# A nanobody against Bacteroidota exodeoxyribonuclease III

A tyrosine with a second tyrosine two positions before it marked the β-strand at the center of this site on exodeoxyribonuclease III from Bacteroidota. A short helix lay on one side, and another strand on the other. The binder was a 123-residue nanobody.

Target sequence: MKLISWNVNGIRAIAQKNFFEDFKNLNPDILCLQETKAQDGQVAETLTHVEGYYLYSNSAGRKGYSGTAILSKTEPLSVINNIGLADHDTEGRVICAEYEQFYLINVYVPIRGTT

Starting nanobody: QVQLQESGGGLVQAGSSLRLACAATGSFSNIYFTGWYRQAPGKQRGMVAIILSSGRTKYADSVKGRFTISRDNAKNTVYLQMNSLKPEDTATYYCHAAAYKRRGTAIVFRFYWGQGTQVTVSS

Backbone model:
């Protein structure tokens, strides 16, 4: 199983560069993305050509900010966009995915006070 | 699972019109957007027109004013009216859908493609 974590710093920006070429070459089973900086629908539009994957997206309420996503060849048993910290659930920082034999937590951890 | 079937492609003269149809069948999640993408030989598959669940539409700059996307929800069918066709519109046209569903607080997207229909515009 190939699990990759990638802070893309704007999914729409990197999609205009080498993202899709690099993605194809990496051929991950699961790809965790951080700092998508796009709303859920924009993430879906940008990644719409990625065949054979389920796309989970957790956008921040604030536009152009934060955001996490998971691309997975296998459908997780469950997915949660938070870990019970309601005060932080609007920041789009966490996706927790349950698989048969493990849990996967994709987290964007900003540096002290980053907005 | 969603299955998409395109129809209405063909060979036409420049300046002509065609209407593509995409019938969706199978088990449905909610559709987030649906529409048409095209791929000419040697090029990447690119967006032509999409219609969101809200009814908002988006078009590629190269087709604005000539192409119109519409949806008939009763028939689960999306149409692309293509007017004033040009040779550069020659491509395989693919119906596309982004379905979604909510799982607790999460939203999951799945992407579906038709098999494609050929549109050839001769000068």
């Amino acid at each position: 199983m190939k699990l990759i974590s990638w802070n893309v710093n704007g999914i729409r920006a990197i999609a205009q560069k080498n993202f899709f070429e690099d993605f194809k070459n990496l051929n991950p089973d699961i790809l965790c993305l951080q700092e998508t900086k796009a709303q859920d629908g924009q993430v879906a539009e940008t990644l719409t050509h990625v065949e054979g994957y389920y796309l989970y997206s957790n956008s921040a309420g604030r536009k152009g900010y934060s955001g996490t996503a998971i691309l997975s060849k296998t459908e997780p048993l469950s997915v949660i966009n938070n870990i019970g910290l309601a005060d932080h659930d609007t920041e789009g920082r966490v996706i927790c995915a349950e698989y048969e034999q493990f849990y996967l937590i994709n987290v964007y951890v900003p540096i002290r006070g980053t907005t | 699972q969603v299955q998409l079937q395109e129809s209405g492609g063909g060979l036409v003269q420049a300046g002509s019109s065609l209407r593509l149809a995409c019938a969706a069948t199978g088990s449905f999640s909610n559709i987030y957007f649906t529409g048409w993408y095209r791929q000419a030989p040697g090029k990447q598959r690119g967006m032509v027109a999409i219609i969101l669940s809200s009814g908002r539409t988006k078009y590629a700059d190269s087709v604005k004013g000539r192409f119109t996307i519409s949806r008939d929800n009763a028939k689960n069918t999306v149409y692309l009216q293509m007017n004033s066709l040009k040779p550069e519109d020659t491509a395989t046209y693919y119906c596309h859908a982004a379905a979604y569903k909510r799982r607790g607080t999460a939203i999951v997207f799945r992407f579906y493609w038709g098999q494609g229909t050929q549109v050839t515009v001769s000068s």

All structures were predicted, and a model's score of the interface stood in for any measurement of binding. Numbering runs sequentially along each chain rather than by an antibody scheme, and every mutation is in the nanobody.

At the start, the nanobody's CDR3 lay along target Tyr54, Leu55 and Tyr56, with Phe109 and Phe111 facing the helix. CDR1 and CDR2 met target Gly41 and Glu45, while the framework reached target Thr48, His49 and Glu51.

## CDR3 along the target strands

Lys101Arg + Ile107Phe underperformed the starting design in silico. Arg101 kept the salt bridge that lysine had made with target Glu75. Ile107 had only grazed the target, whereas Phe107 formed a backbone hydrogen bond with target Ser57, a bond that needs no particular side chain. These contacts did not explain the decline.

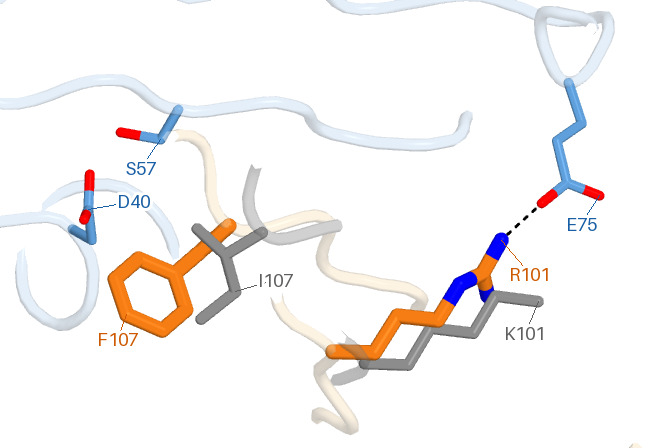
Ile107Phe and Lys101Arg near target Asp40, Ser57 and Glu75, with old side chains in gray, new ones in orange and target residues in blue. Here and below, any dashes link polar atoms that lie close in one sampled model; the discussion ignores those that don't recur across predictions.

Phe33Lys + Phe109Leu was far inferior by the score, and the model could not place it reliably. In the starting design, Phe33 of CDR1 had rested on target Glu45. Phe109 had covered target Asp40, Ala44 and Leu55 while pairing its backbone with Leu55. Losing either ring may have removed packing that positioned the nanobody.

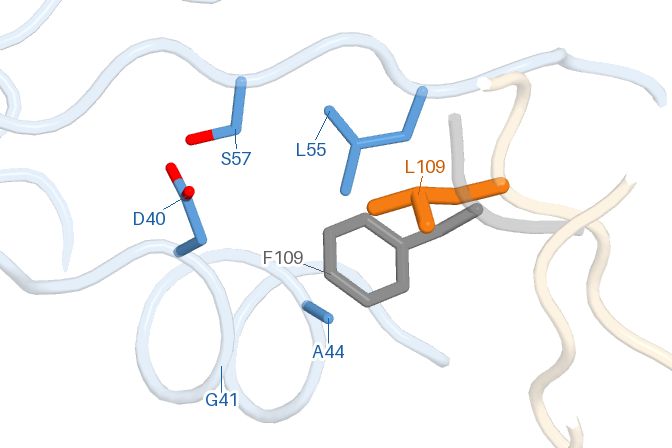
Phe109Leu, laid onto the earlier pose, beside target Asp40, Ala44 and Leu55.

Thr105Tyr + Val108Leu + Phe109Arg also underperformed badly in silico, with no dependable binding mode. Thr105 had made a backbone hydrogen bond to target Asn81, and Val108 had lain against target Tyr54 and Tyr56. A charged arginine over target Ala44 and Leu55 seemed a poor match, although the two other enlarged side chains could have contributed.

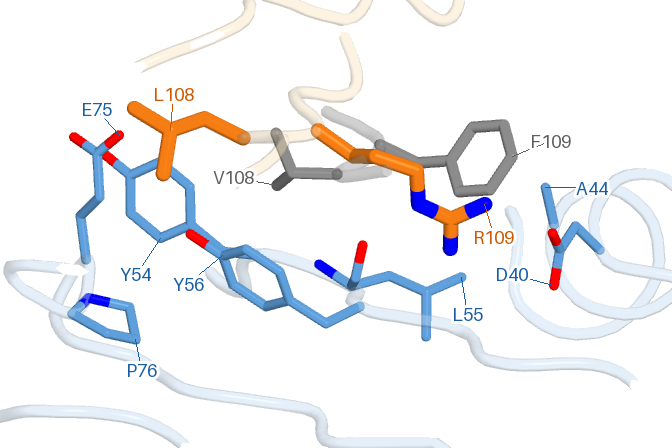
Phe109Arg and Val108Leu, superimposed on the earlier pose, near target Ala44, Tyr54, Leu55 and Tyr56.

Lys101Arg + Ala106Ile outperformed the starting design in silico and became the current lead. Ala106 had reached only target Val79, but isoleucine spread across target Tyr56, Asn58, Val79, Ile80, Asn81 and Ile95. Filling this largely hydrophobic patch was the likely benefit, since binder residues 101 and 103 both lost their salt bridges to target Glu75. Arg103 now leaned on target Val79, and Thr105 gained a hydrogen bond to target Asn58.

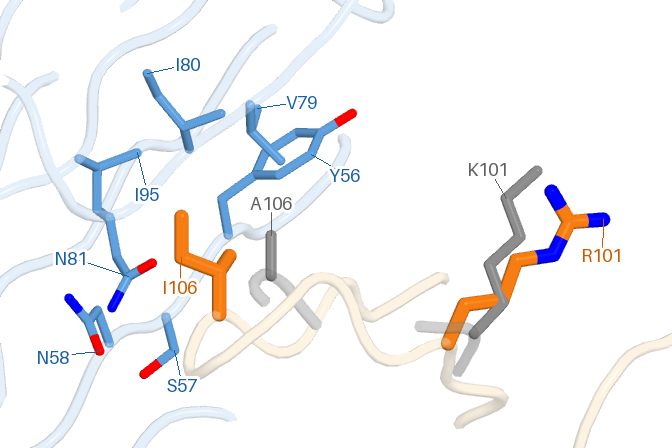
Ala106Ile and Lys101Arg, with target Tyr56, Asn58, Val79, Ile80, Asn81 and Ile95.

Thr105Ile + Phe109Tyr + Arg110Asn fell far below the current lead by the score, and its placement was uncertain. Isoleucine lacked the hydroxyl of Thr105, which had hydrogen-bonded to target Asn58 and Asn81. Asparagine shortened the reach of Arg110, which had packed against and hydrogen-bonded to target Tyr54. Tyrosine added a polar group at the ring covering target Leu55. Any of the three could have been responsible.

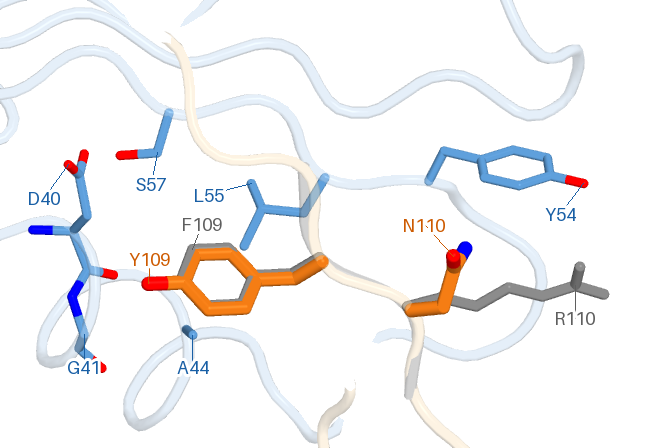
Phe109Tyr and Arg110Asn near target Asp40, Ala44, Tyr54 and Leu55.

## The helix face and the neighboring strand

Ile50Lys + Phe109Leu + Phe111Leu proved greatly inferior by the score and yielded no trustworthy pose. Ile50 of CDR2 had touched target Glu45, and Phe111 had sat among target Ala44, Leu47, Thr48 and Leu55. Leucine kept positions 109 and 111 hydrophobic, so ring size and shape may have mattered, though the new lysine confounded that reading.

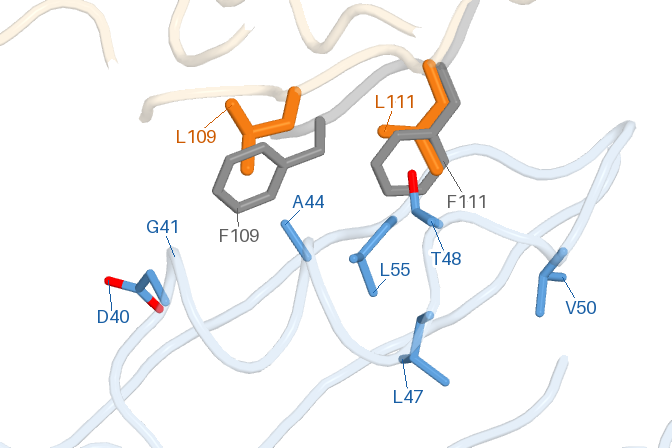
Phe109Leu and Phe111Leu, laid onto the earlier pose, against target Ala44, Leu47, Thr48 and Leu55.

Thr57Leu + Ile107Val + Val108Ala outperformed the current lead in silico and replaced it. Binder position 57, in CDR2, made no lasting contact before or after. Val107 kept the packing on target Asp40 and the backbone bond to target Ser57, and Ala108 still touched target Tyr56. Smaller side chains evidently sufficed, but the contacts left the gain unexplained: Arg110 even lost its hydrogen bond to target Tyr54, and framework Trp113 its contact with target Glu51.

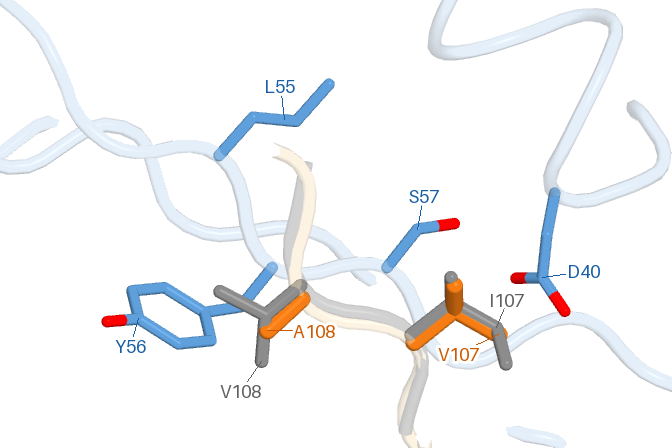
Ile107Val and Val108Ala alongside target Asp40, Leu55, Tyr56 and Ser57.

Arg110Asp + Phe111His underperformed by a wide margin in silico. The short aspartate hardly reached target Tyr54, where arginine had packed. Of the four target residues around Phe111, the smaller, more polar histidine retained only Thr48, and binder His96 lost its hydrogen bond to that threonine. A restored salt bridge from Arg101 to target Glu75 apparently could not offset these losses.

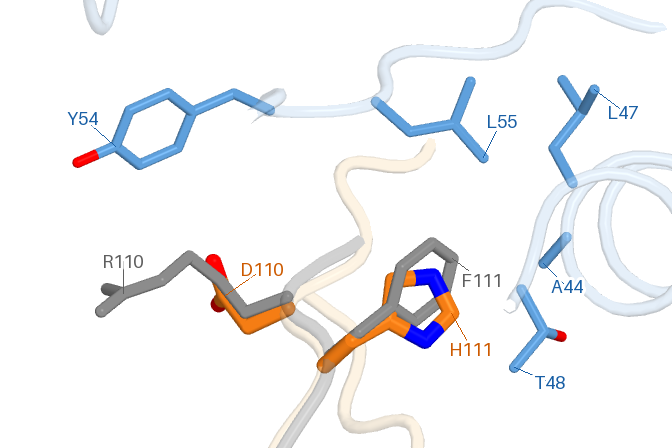
Phe111His and Arg110Asp near target Ala44, Leu47, Thr48, Tyr54 and Leu55.

By the score, Ile106Tyr + Phe111Asn was far inferior. Tyr106 hydrogen-bonded to the backbone of target Val79 but gave up target Ile80, Asn81 and Ile95. Asn111 bonded to the backbone of target Leu47, Thr48 and Val50, yet packed only on Thr48. Both mutations traded hydrophobic coverage for hydrogen bonds, probably a poor exchange where polar groups must first shed water.

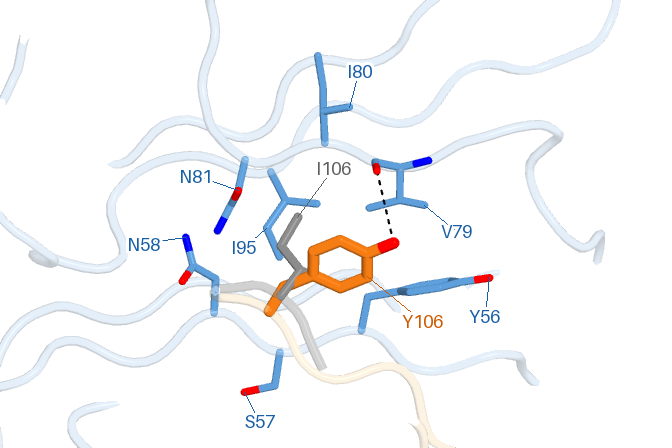
Ile106Tyr among target Tyr56, Asn58, Val79, Ile80, Asn81 and Ile95.

## The CDR3 tip and the contacts of CDR1 and CDR2

Ile50Ala + Arg103Lys + Gly104Arg + Ile106Val underperformed the current lead in silico. Ala50 lost a marginal contact with target Glu45, and Lys103 only brushed target Val79. Arg104 gained packing and a hydrogen bond at target Asn81. Valine, one carbon shorter than isoleucine, no longer reached target Ile80 or Ile95, a plausible cost that this combination could not isolate.

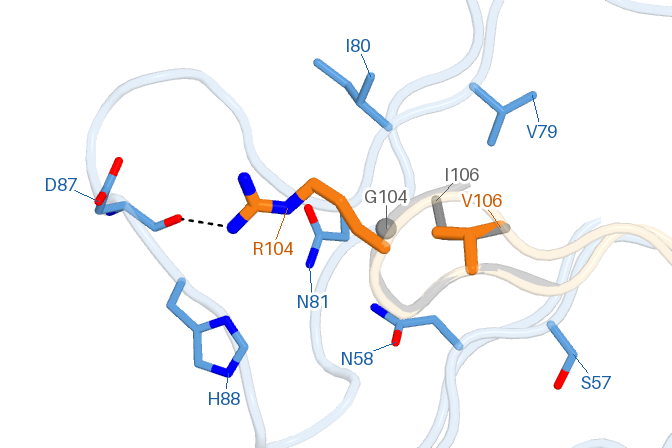
Ile106Val and Gly104Arg near target Asn58, Val79, Ile80 and Asn81.

Ile50Tyr + Ile106Ala + Ala108Val was much inferior by the score. Tyr50 packed against and hydrogen-bonded to target Glu45, but binder Lys58 lost its salt bridge there. Val108 added contact with target Tyr54. Ala106 again touched only target Val79, and the emptied patch supported the inference that isoleucine had driven the earlier gain.

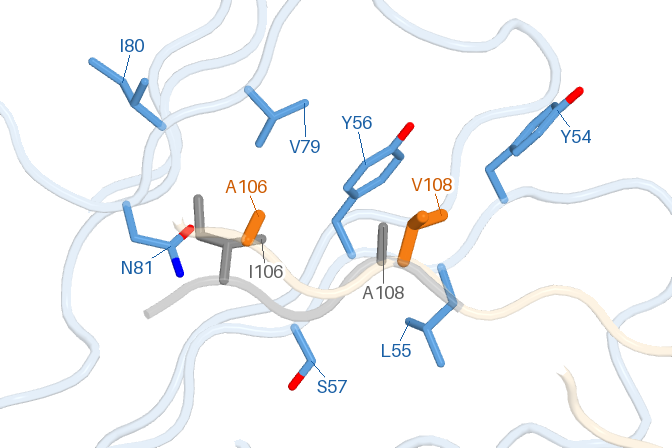
Ile106Ala and Ala108Val with target Tyr54, Tyr56, Val79, Ile80 and Asn81.

Tyr32Arg + Ile106Tyr underperformed heavily in silico. Tyr32 of CDR1 had rested on target Gly41 and hydrogen-bonded to its backbone, whereas arginine merely skimmed the helix. Binder Phe33 and Tyr37 lost packing nearby as CDR2 gained contacts with target Glu45, suggesting a shifted fit. Tyr106 again bonded to target Val79 but missed Ile80 and Ile95, so extra bulk did not seem to substitute for a branched shape.

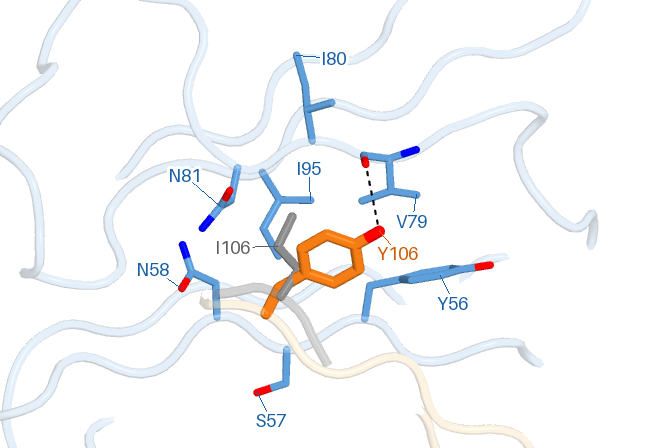
Ile106Tyr beside target Tyr56, Asn58, Val79, Ile80, Asn81 and Ile95.

Tyr32Glu + Thr34Ser + Arg103Tyr + Thr105Ser was superior by the score and was carried forward as the current lead. Glu32 stayed on target Gly41 without the hydrogen bond, and position 34 remained out of steady contact. Tyr103 took over arginine's packing on target Val79, while Ser105 kept the hydrogen bonds to target Asn58 and Asn81. An uncharged ring may have suited the valine better, but no new contact accounted for the gain.

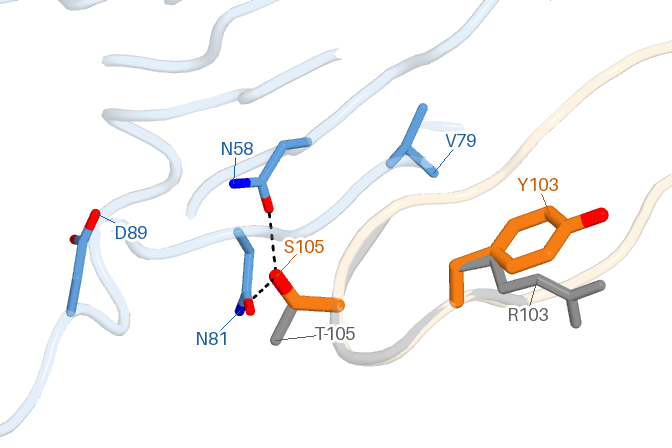
Thr105Ser and Arg103Tyr near target Asn58, Val79 and Asn81.

Ile50Leu + Leu52Arg performed about level with the current lead in silico and was not kept. Leu50 packed on target Glu45 as isoleucine had, and Arg52 turned a glancing contact into a salt bridge with it. That glutamate already paired with binder Lys58, so another positive partner may have added little.

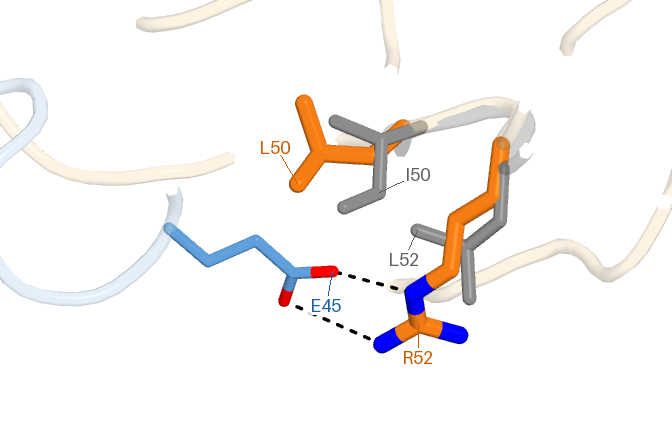
Ile50Leu and Leu52Arg around target Glu45.

## The aromatic residues against the helix

Glu32Arg + Tyr103Trp + Phe109Tyr + Phe111Trp was far inferior by the score. Trp103 reached target Tyr56 as well as Val79, and Trp111 kept all of phenylalanine's neighbors. Tyr109 swapped packing on target Asp40 for hydrogen bonds to the backbone of Asp40 and Gly41. Arg32 only skimmed the helix, and binder Phe33 and Tyr37 lost the same contacts as in the previous Arg32 mutant. That repetition cast suspicion on the arginine without clearing Tyr109.

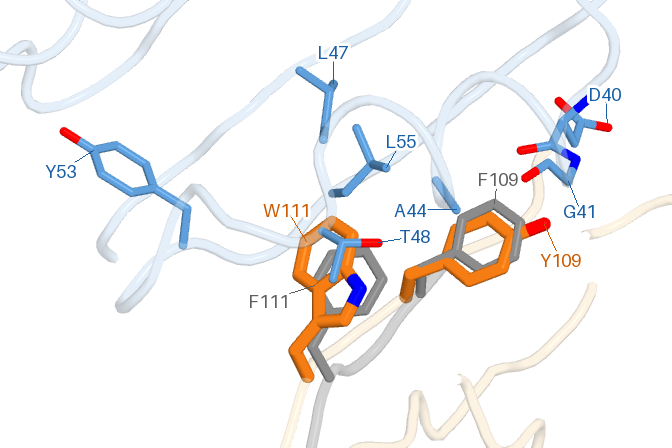
Phe109Tyr and Phe111Trp against target Asp40, Gly41, Ala44, Leu47, Thr48 and Leu55.

His96Tyr + Phe111Thr strongly underperformed in silico. At the base of CDR3, Tyr96 still touched target Thr48 but lacked histidine's hydrogen bond. Thr111 made no persistent contact, probably because it was too short to enter the hollow between the helix and target Leu55.

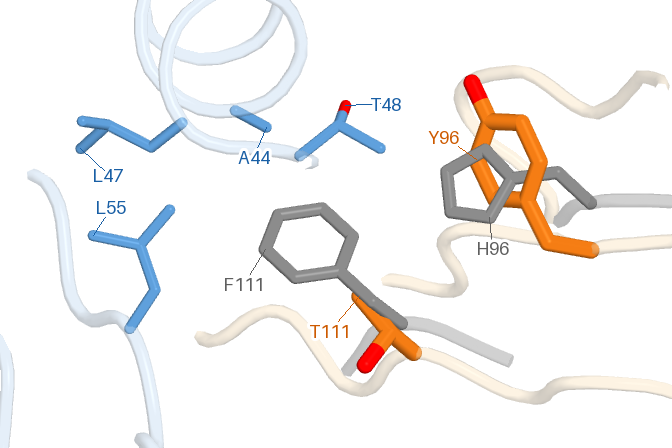
Phe111Thr and His96Tyr near target Ala44, Leu47, Thr48 and Leu55.

Val107Tyr + Phe111Trp was roughly equal by the score, leaving the current lead in place. Tyr107 kept valine's contact with target Asp40 and its backbone bond to target Ser57. Trp111 preserved the hydrophobic packing and added hydrogen bonds to target Thr48 and the Ala44 backbone. The hollow thus appeared to accept a larger ring, making Trp111 an unlikely sole cause of the earlier drop.

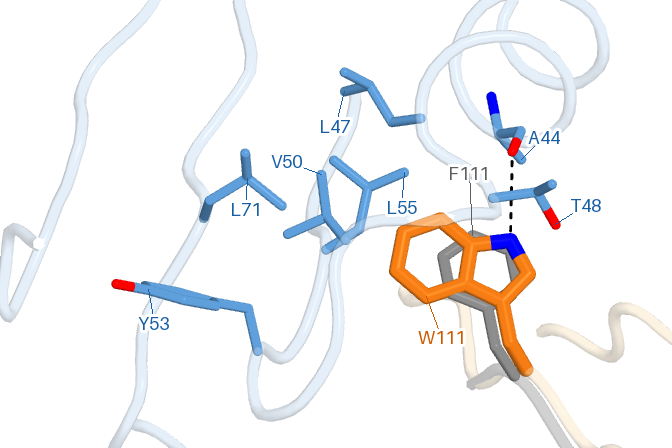
Phe111Trp among target Ala44, Leu47, Thr48 and Leu55.

## What the target wants from a binder

The best design carried Tyr32Glu + Thr34Ser + Thr57Leu + Lys101Arg + Arg103Tyr + Thr105Ser + Ala106Ile + Ile107Val + Val108Ala. It far outperformed the starting nanobody in silico, and its interface was predicted with confidence.

Final nanobody: QVQLQESGGGLVQAGSSLRLACAATGSFSNIEFSGWYRQAPGKQRGMVAIILSSGRLKYADSVKGRFTISRDNAKNTVYLQMNSLKPEDTATYYCHAAAYRRYGSIVAFRFYWGQGTQVTVSS

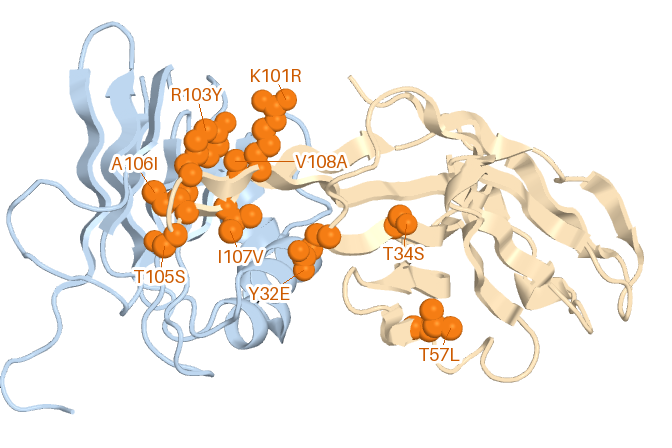
The final complex, with the target in pale blue, the nanobody in pale orange and side chains that differ from the start as orange spheres.

Although no mutation was tested alone, the predictions favored three hydrophobic anchors in CDR3. Position 106 did best with isoleucine, which reached past target Val79 to Ile80 and Ile95. Position 109 favored phenylalanine over target Ala44 and Leu55, as every mutant that replaced it fared far worse. Position 111 called for a large aromatic, phenylalanine or tryptophan, between the helix and target Leu55.

Around these anchors, the favored design paired the backbone of binder residues 107 and 109 with target Ser57 and Leu55, and alanine sufficed at 108. It kept a small hydroxyl side chain at 105 for target Asn58 and Asn81, Tyr103 on target Val79, and Arg110 on target Tyr54 with a salt bridge to Glu75. Binder His96 hydrogen-bonded to target Thr48, while Phe33 and Lys58 met target Glu45.

The predictions argued against smaller or more polar replacements at 109 and 111, against alanine, valine or tyrosine at 106, and against arginine at 32. Extra hydrogen bonds and salt bridges did not improve predicted binding when they came at the cost of hydrophobic packing.